# Designing a minibinder for a DUF1934 protein

The target is a DUF1934 domain-containing protein from Eubacteriales.

Target sequence: MQKNATVQIKGTQKYPEGQEDQQELLTFGKFYERNGVFYVVYKEEGKNTTDLGEVTTFITIKAGAVILNRKGAVDLTQEFRKGILNNSIYTTCYGKLWLSVLPHKVESDLTVHGGRISLEYDLFVDDKLVSHNGLSVNVKEDIP

Starting binder: MRKLSVAEELGRIVAFFFKFDLFNRRTRWYVNGRELSPEELEALQEAMPASFRRLMAEYQEEEAEEQ

Modelled complex:
Amino acid sequence: MQKNATVQIKGTQKYPEGQEDQQELLTFGKFYERNGVFYVVYKEEGKNTTDLGEVTTFITIKAGAVILNRKGAVDLTQEFRKGILNNSIYTTCYGKLWLSVLPHKVESDLTVHGGRISLEYDLFVDDKLVSHNGLSVNVKEDIP
Amino acid sequence: MRKLSVAEELGRIVAFFFKFDLFNRRTRWYVNGRELSPEELEALQEAMPASFRRLMAEYQEEEAEEQ
Repeated sequence: MQKNATVQIKGTQKYPEGQEDQQELLTFGKFYERNGVFYVVYKEEGKNTTDLGEVTTFITIKAGAVILNRKGAVDLTQEFRKGILNNSIYTTCYGKLWLSVLPHKVESDLTVHGGRISLEYDLFVDDKLVSHNGLSVNVKEDIP
Repeated sequence: MRKLSVAEELGRIVAFFFKFDLFNRRTRWYVNGRELSPEELEALQEAMPASFRRLMAEYQEEEAEEQ
């Protein structure tokens, strides 16, 4: 049963020359558990160009793995397992880009009421390191 | 600091789009710990999609030329 939830997402990118960018989003979505697997779902609405589609984000949390799915204006499926280089295809209306991630941290501390997911990973395009990245998600079920 | 390749420039844009929709007005941005002003964020929202489109076209042309 999907529950309404408040989702806080923090992303970081640290570039080789030293600059560090951070983004923070507080949004509402769905959170639920099934057979030991947790799911976070939230939607973002894009507007400002001819690309006005929606992007829905699905995060699947299993023992030792996190799967990030983004669908809509972009299409991406990326699995994170500590120490395992994983490839993905980032698809947009402008074309496709081949990505790789190498995660150094894939952790979660969740109950049916929420909790935290933490990822740290290197991002590569064409086998070149782009950035050292973090993704932190805090989820809390909403009490009606 | 060396000039970035097309792939590296694309990668920096994707490092953000990987996690967030640029046009989400509820997203707050920080560069080296300083939060971007509304004016700075608006400028990014106008510039970044055009840059991504241009860089994708250049990237595809470079791939074709390597054949």

Every structure and outcome here is a computed prediction, and none has been measured.

## Both helices and their neighboring loops

What happens with methionine in place of the binder's Gly11 and arginine in place of Asn32? Gly11 only grazes the target, while Asn32 rests on target Gln19 and hydrogen-bonds to the Glu20 backbone. The pair is predicted to diminish binding sharply, so the starting design remains the incumbent, the best so far. Met11 meets target Val125 and Val130, and Arg32 shifts its side-chain bond to Gln19. Either crowding or the shifted bond could be responsible.

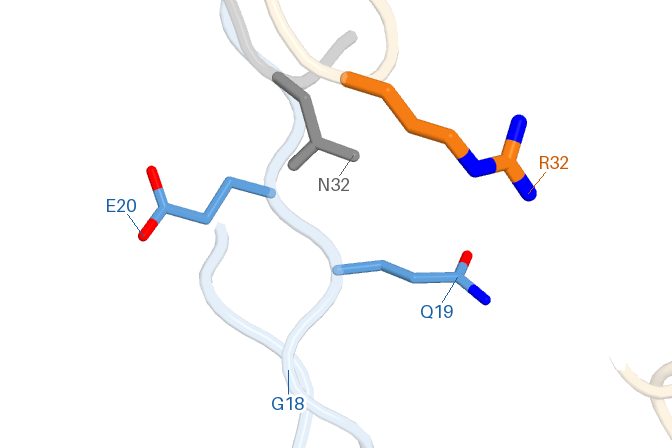
Arginine (orange) in place of binder Asn32 (gray), with target Gly18, Gln19 and Glu20 in blue. Only one of the repeated predictions is pictured each time, with dashes for its possible hydrogen bonds; the text goes by what most predictions agree on, which may be fewer bonds.

How about glycine in place of Leu10 and leucine in place of Lys19, both in the first helix? Leu10 leans on target Leu97, and Lys19 hydrogen-bonds to the target backbone at Thr12 and Gly134. This step is predicted to diminish binding. Gly10 makes no lasting contact, and Leu19 keeps only its contact with target Leu135, so both losses may matter.

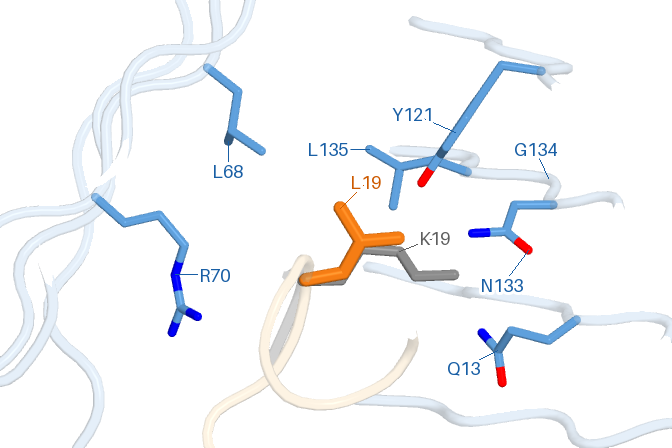
Leucine in place of Lys19, near target Arg70, Gly134 and Leu135.

Does the second helix take leucine in place of Arg53, which lies against target Tyr94? Predicted binding diminishes. Leucine still touches the ring, suggesting that a long, positively charged side chain suits it better.

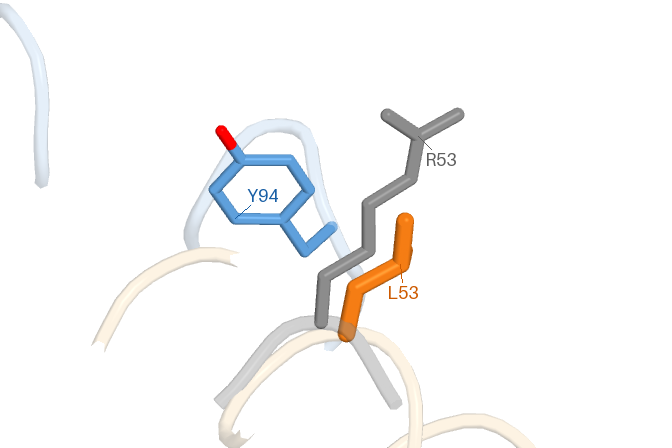
Leucine in place of Arg53, beside target Tyr94.

What of leucine in place of Pro49, a second-helix residue with no lasting target contact? The substitution is predicted to boost binding and joins the incumbent. Leu49 reaches target Thr50 and Leu52. That added packing may help, as may freeing the backbone from proline's ring.

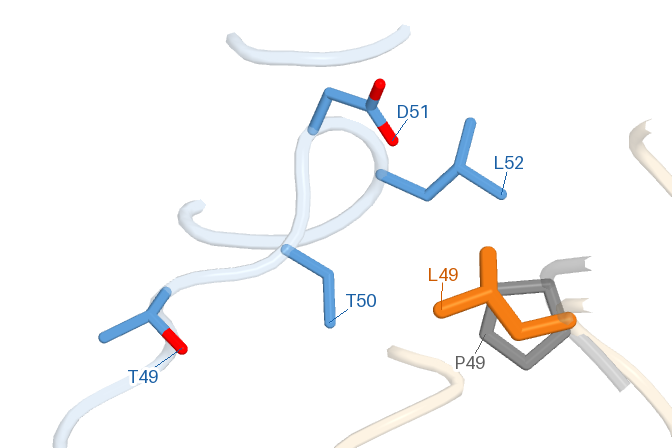
Leucine in place of Pro49, by target Thr50, Asp51 and Leu52.

What follows from proline in place of Phe20 and asparagine in place of Tyr59? Phe20 extends from a loop onto target Ile9, Gly11, Gln23 and Leu25, while Tyr59, in the second helix, touches target Leu97 and hydrogen-bonds to Asp126. Together they are predicted to diminish binding greatly. Pro20 sits against target Glu44 and Arg70, and Asn59 loses touch. Lost aromatic packing is a likely cause, though the two effects cannot be separated.

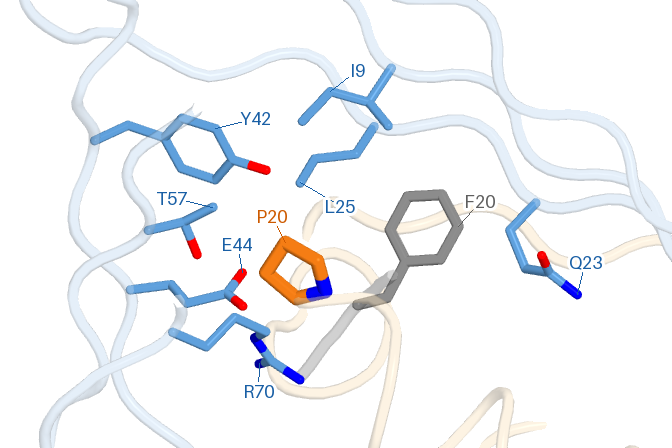
Proline in place of Phe20, among target Ile9, Leu25, Glu44 and Arg70.

## The first helix against the target's strands

How does the binder fare with isoleucine in place of Val14 and glutamine in place of Thr27? Val14 contacts target Tyr90 and Leu99, and the loop residue Thr27 contacts target Gln23. Binding is predicted to diminish. Ile14 adds target Leu97, but Gln27 only brushes its neighbors. Extra bulk or a looser loop could explain it.

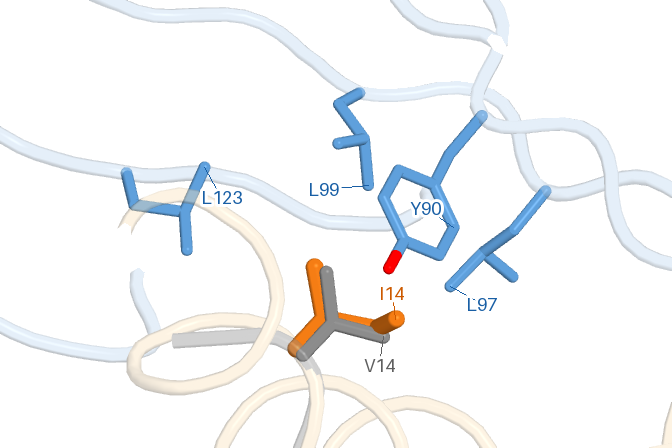
Isoleucine in place of Val14, with target Tyr90, Leu97 and Leu99.

What about isoleucine in place of Ala15, which only skims the target's strands? This is predicted to diminish binding. Ile15 presses on target Gln13 and Leu123, but binder Lys19 loses its bond to target Thr12, so the larger side chain may nudge the helix out of position.

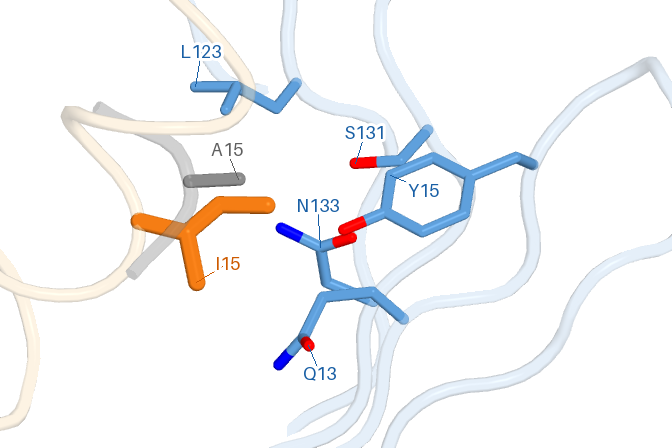
Isoleucine in place of Ala15, near target Gln13, Tyr15 and Leu123.

What comes of isoleucine in place of Phe18 and lysine in place of Arg53? Phe18 occupies a largely hydrophobic target pocket that includes Leu68, Leu76, Phe80 and Leu99, and Arg53 now also hydrogen-bonds to target Tyr94. The step is predicted to boost binding, and both substitutions enter the incumbent. Ile18 touches target Leu76, Leu99 and Leu123, Lys53 stays on Tyr94, and binder Lys19 gains a bond to target Asn133. A smaller pocket residue may let the helix settle, but neither substitution can be credited alone.

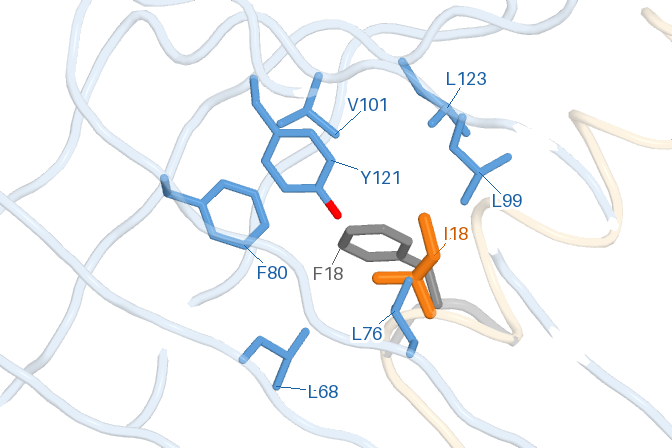
Isoleucine in place of Phe18, among target Leu76, Phe80, Leu99 and Leu123.

What does leucine in place of Lys19 do by itself? The lysine now hydrogen-bonds to target Thr12, Asn133 and Gly134 and lies along Tyr121 and Leu135. Predicted binding diminishes steeply. Leu19 merely grazes target Arg70, and the site apparently needs lysine's reach and hydrogen-bonding tip.

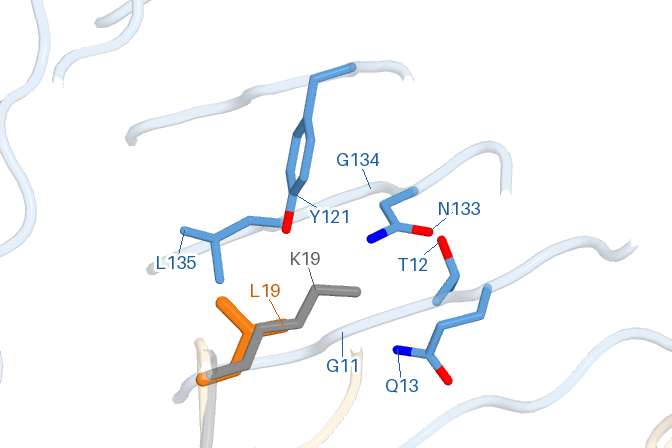
Leucine in place of Lys19, with target Thr12, Asn133 and Gly134.

And glutamine in place of Phe17, whose ring rests on target Tyr90? It is predicted to diminish binding severely. Gln17 still touches Tyr90 and even hydrogen-bonds to it, but binder Lys19 loses its bond to target Asn133. A polar contact seems a poor trade for aromatic packing here.

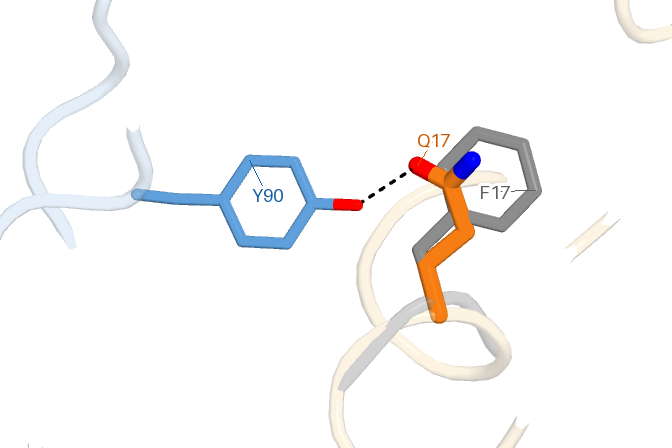
Glutamine in place of Phe17, beside target Tyr90.

## Charged contacts

What is the effect of lysine in place of Glu63, a second-helix residue close to the similarly charged target Asp126? Predicted binding is essentially unchanged, and the incumbent stays. Lys63 forms a salt bridge with Asp126, perhaps too exposed to water to add much.

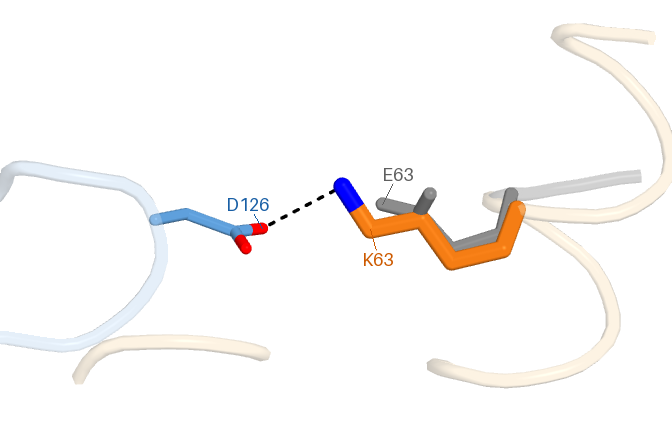
Lysine in place of Glu63, beside target Asp126.

How does the loop respond to glycine in place of Asp21, which sits near the negative target Glu44 and forms a salt bridge with target Arg70? Binding is predicted to hold about level, so Asp21 remains. Gly21 keeps the backbone bond to Glu44, and the lost attraction and lost repulsion may cancel.

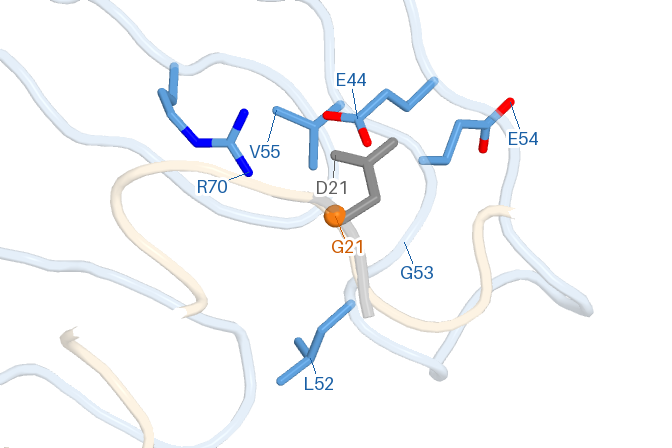
Glycine in place of Asp21, near target Glu44 and Arg70.

## The patch around target Leu97

What happens with tyrosine in place of Val14, now nestled against target Tyr90, Leu97 and Leu99? The substitution is predicted to diminish binding greatly. Tyr14 has the same partners, but the links from binder Lys19 to target Asn133 and from binder Asp21 to target Arg70 disappear. The ring probably displaces the helix.

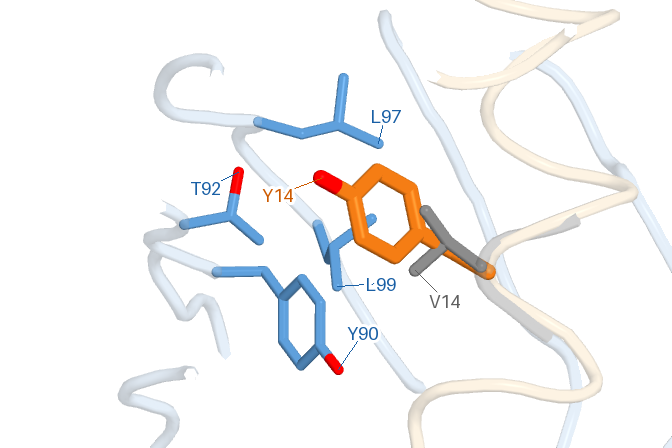
Tyrosine in place of Val14, among target Tyr90, Leu97 and Leu99.

One turn away, what about tryptophan in place of Leu10, which also touches target Leu97? Modelled binding diminishes sharply. Trp10 adds target Val125, while binder Ala7 and Glu8 let go of target Asp126 and Lys128, suggesting too much bulk for the space.

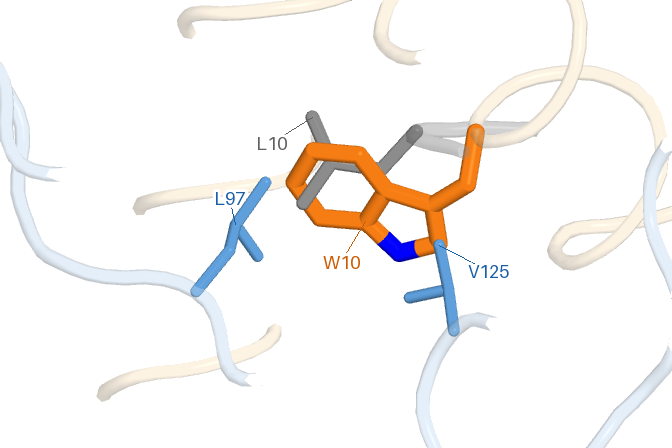
Tryptophan in place of Leu10, with target Leu97 and Val125.

## The paired strand and the surrounding loops

Does the binder's strand favor tryptophan in place of Arg28, whose backbone pairs with target Glu24? This step is predicted to diminish binding. Trp28 preserves the pairing and lies against Glu24, so those contacts do not explain the result, although an acidic neighbor may prefer arginine's charge.

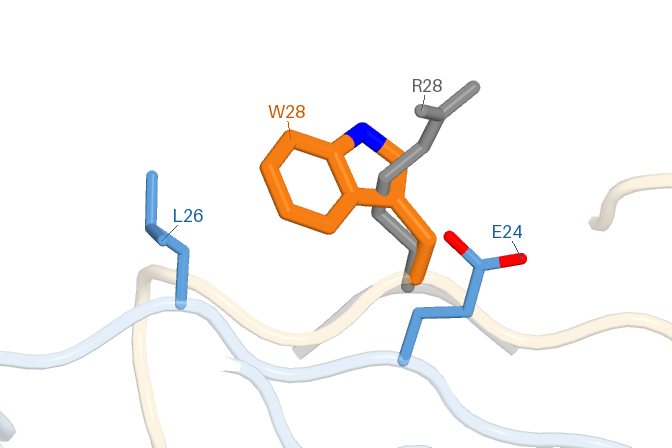
Tryptophan in place of Arg28, near target Glu24 and Leu26.

What of tyrosine in place of Leu49, which in the current incumbent no longer holds a target contact? Predicted binding hardly moves, and leucine is kept. Tyr49 hydrogen-bonds to target Asp51 and Tyr94 and touches Leu52, but those bonds may only replace ones made with water.

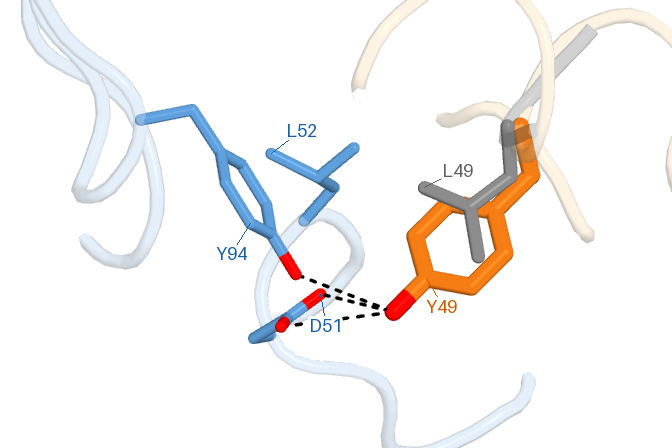
Tyrosine in place of Leu49, with target Asp51, Leu52 and Tyr94.

How does proline in place of Thr27 fare, where threonine touches target Gln23 just before the binder's strand? It is predicted to diminish binding heavily. Pro27 retains that contact, but binder Lys19 loses its bond to target Gly134, and Asp21 its salt bridge to target Arg70. Proline's rigidity may distort the loop.

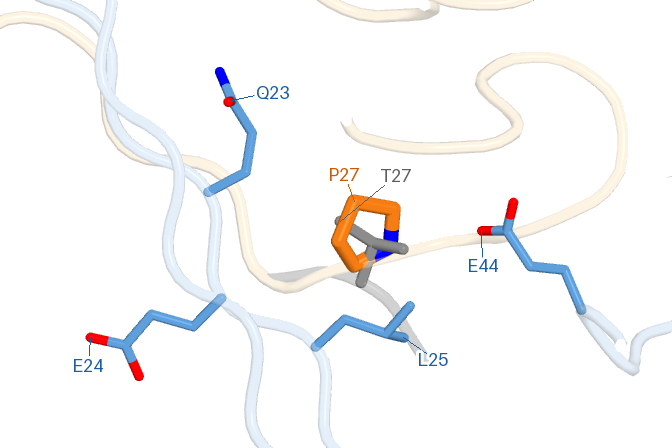
Proline in place of Thr27, near target Gln23, Glu24 and Leu25.

## The whole interface

The best design carries isoleucine in place of Phe18, leucine in place of Pro49 and lysine in place of Arg53. Together they are predicted to boost binding greatly over the start, and the interface is modelled with confidence.

Final binder: MRKLSVAEELGRIVAFFIKFDLFNRRTRWYVNGRELSPEELEALQEAMLASFKRLMAEYQEEEAEEQ

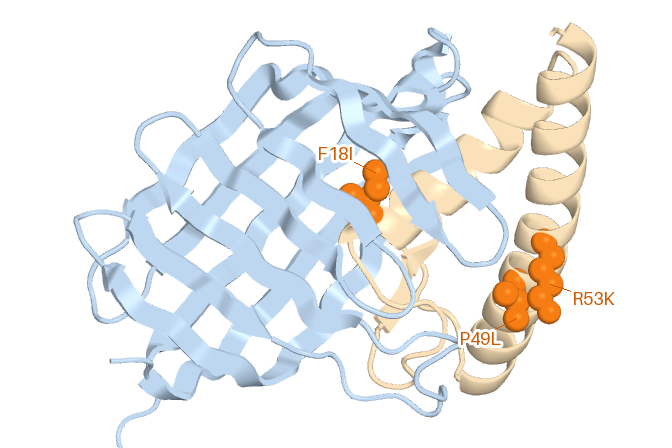
The final complex, with the target pale blue, the binder pale orange and the side chains that differ from the start as orange spheres.

The predictions favor a first helix that fits the target's strands closely: moderately sized hydrophobic residues at binder positions 10, 14 and probably 18, a small residue at 15, an aromatic ring at 17, and lysine at 19 to reach the target backbone. Phe20 and Tyr59 appear worth keeping, though they were only changed together. Elsewhere, the predictions favor a positive side chain against target Tyr94 and retain a binder strand paired with target Glu20, Gln22 and Glu24.

They argue against extra bulk at binder positions 10, 14 and 15, leucine at 19 or 53, proline at 27 and tryptophan at 28. New polar contacts from positions 49 and 63 bring little predicted benefit, so preserving the fit around Lys19 looks like the higher priority.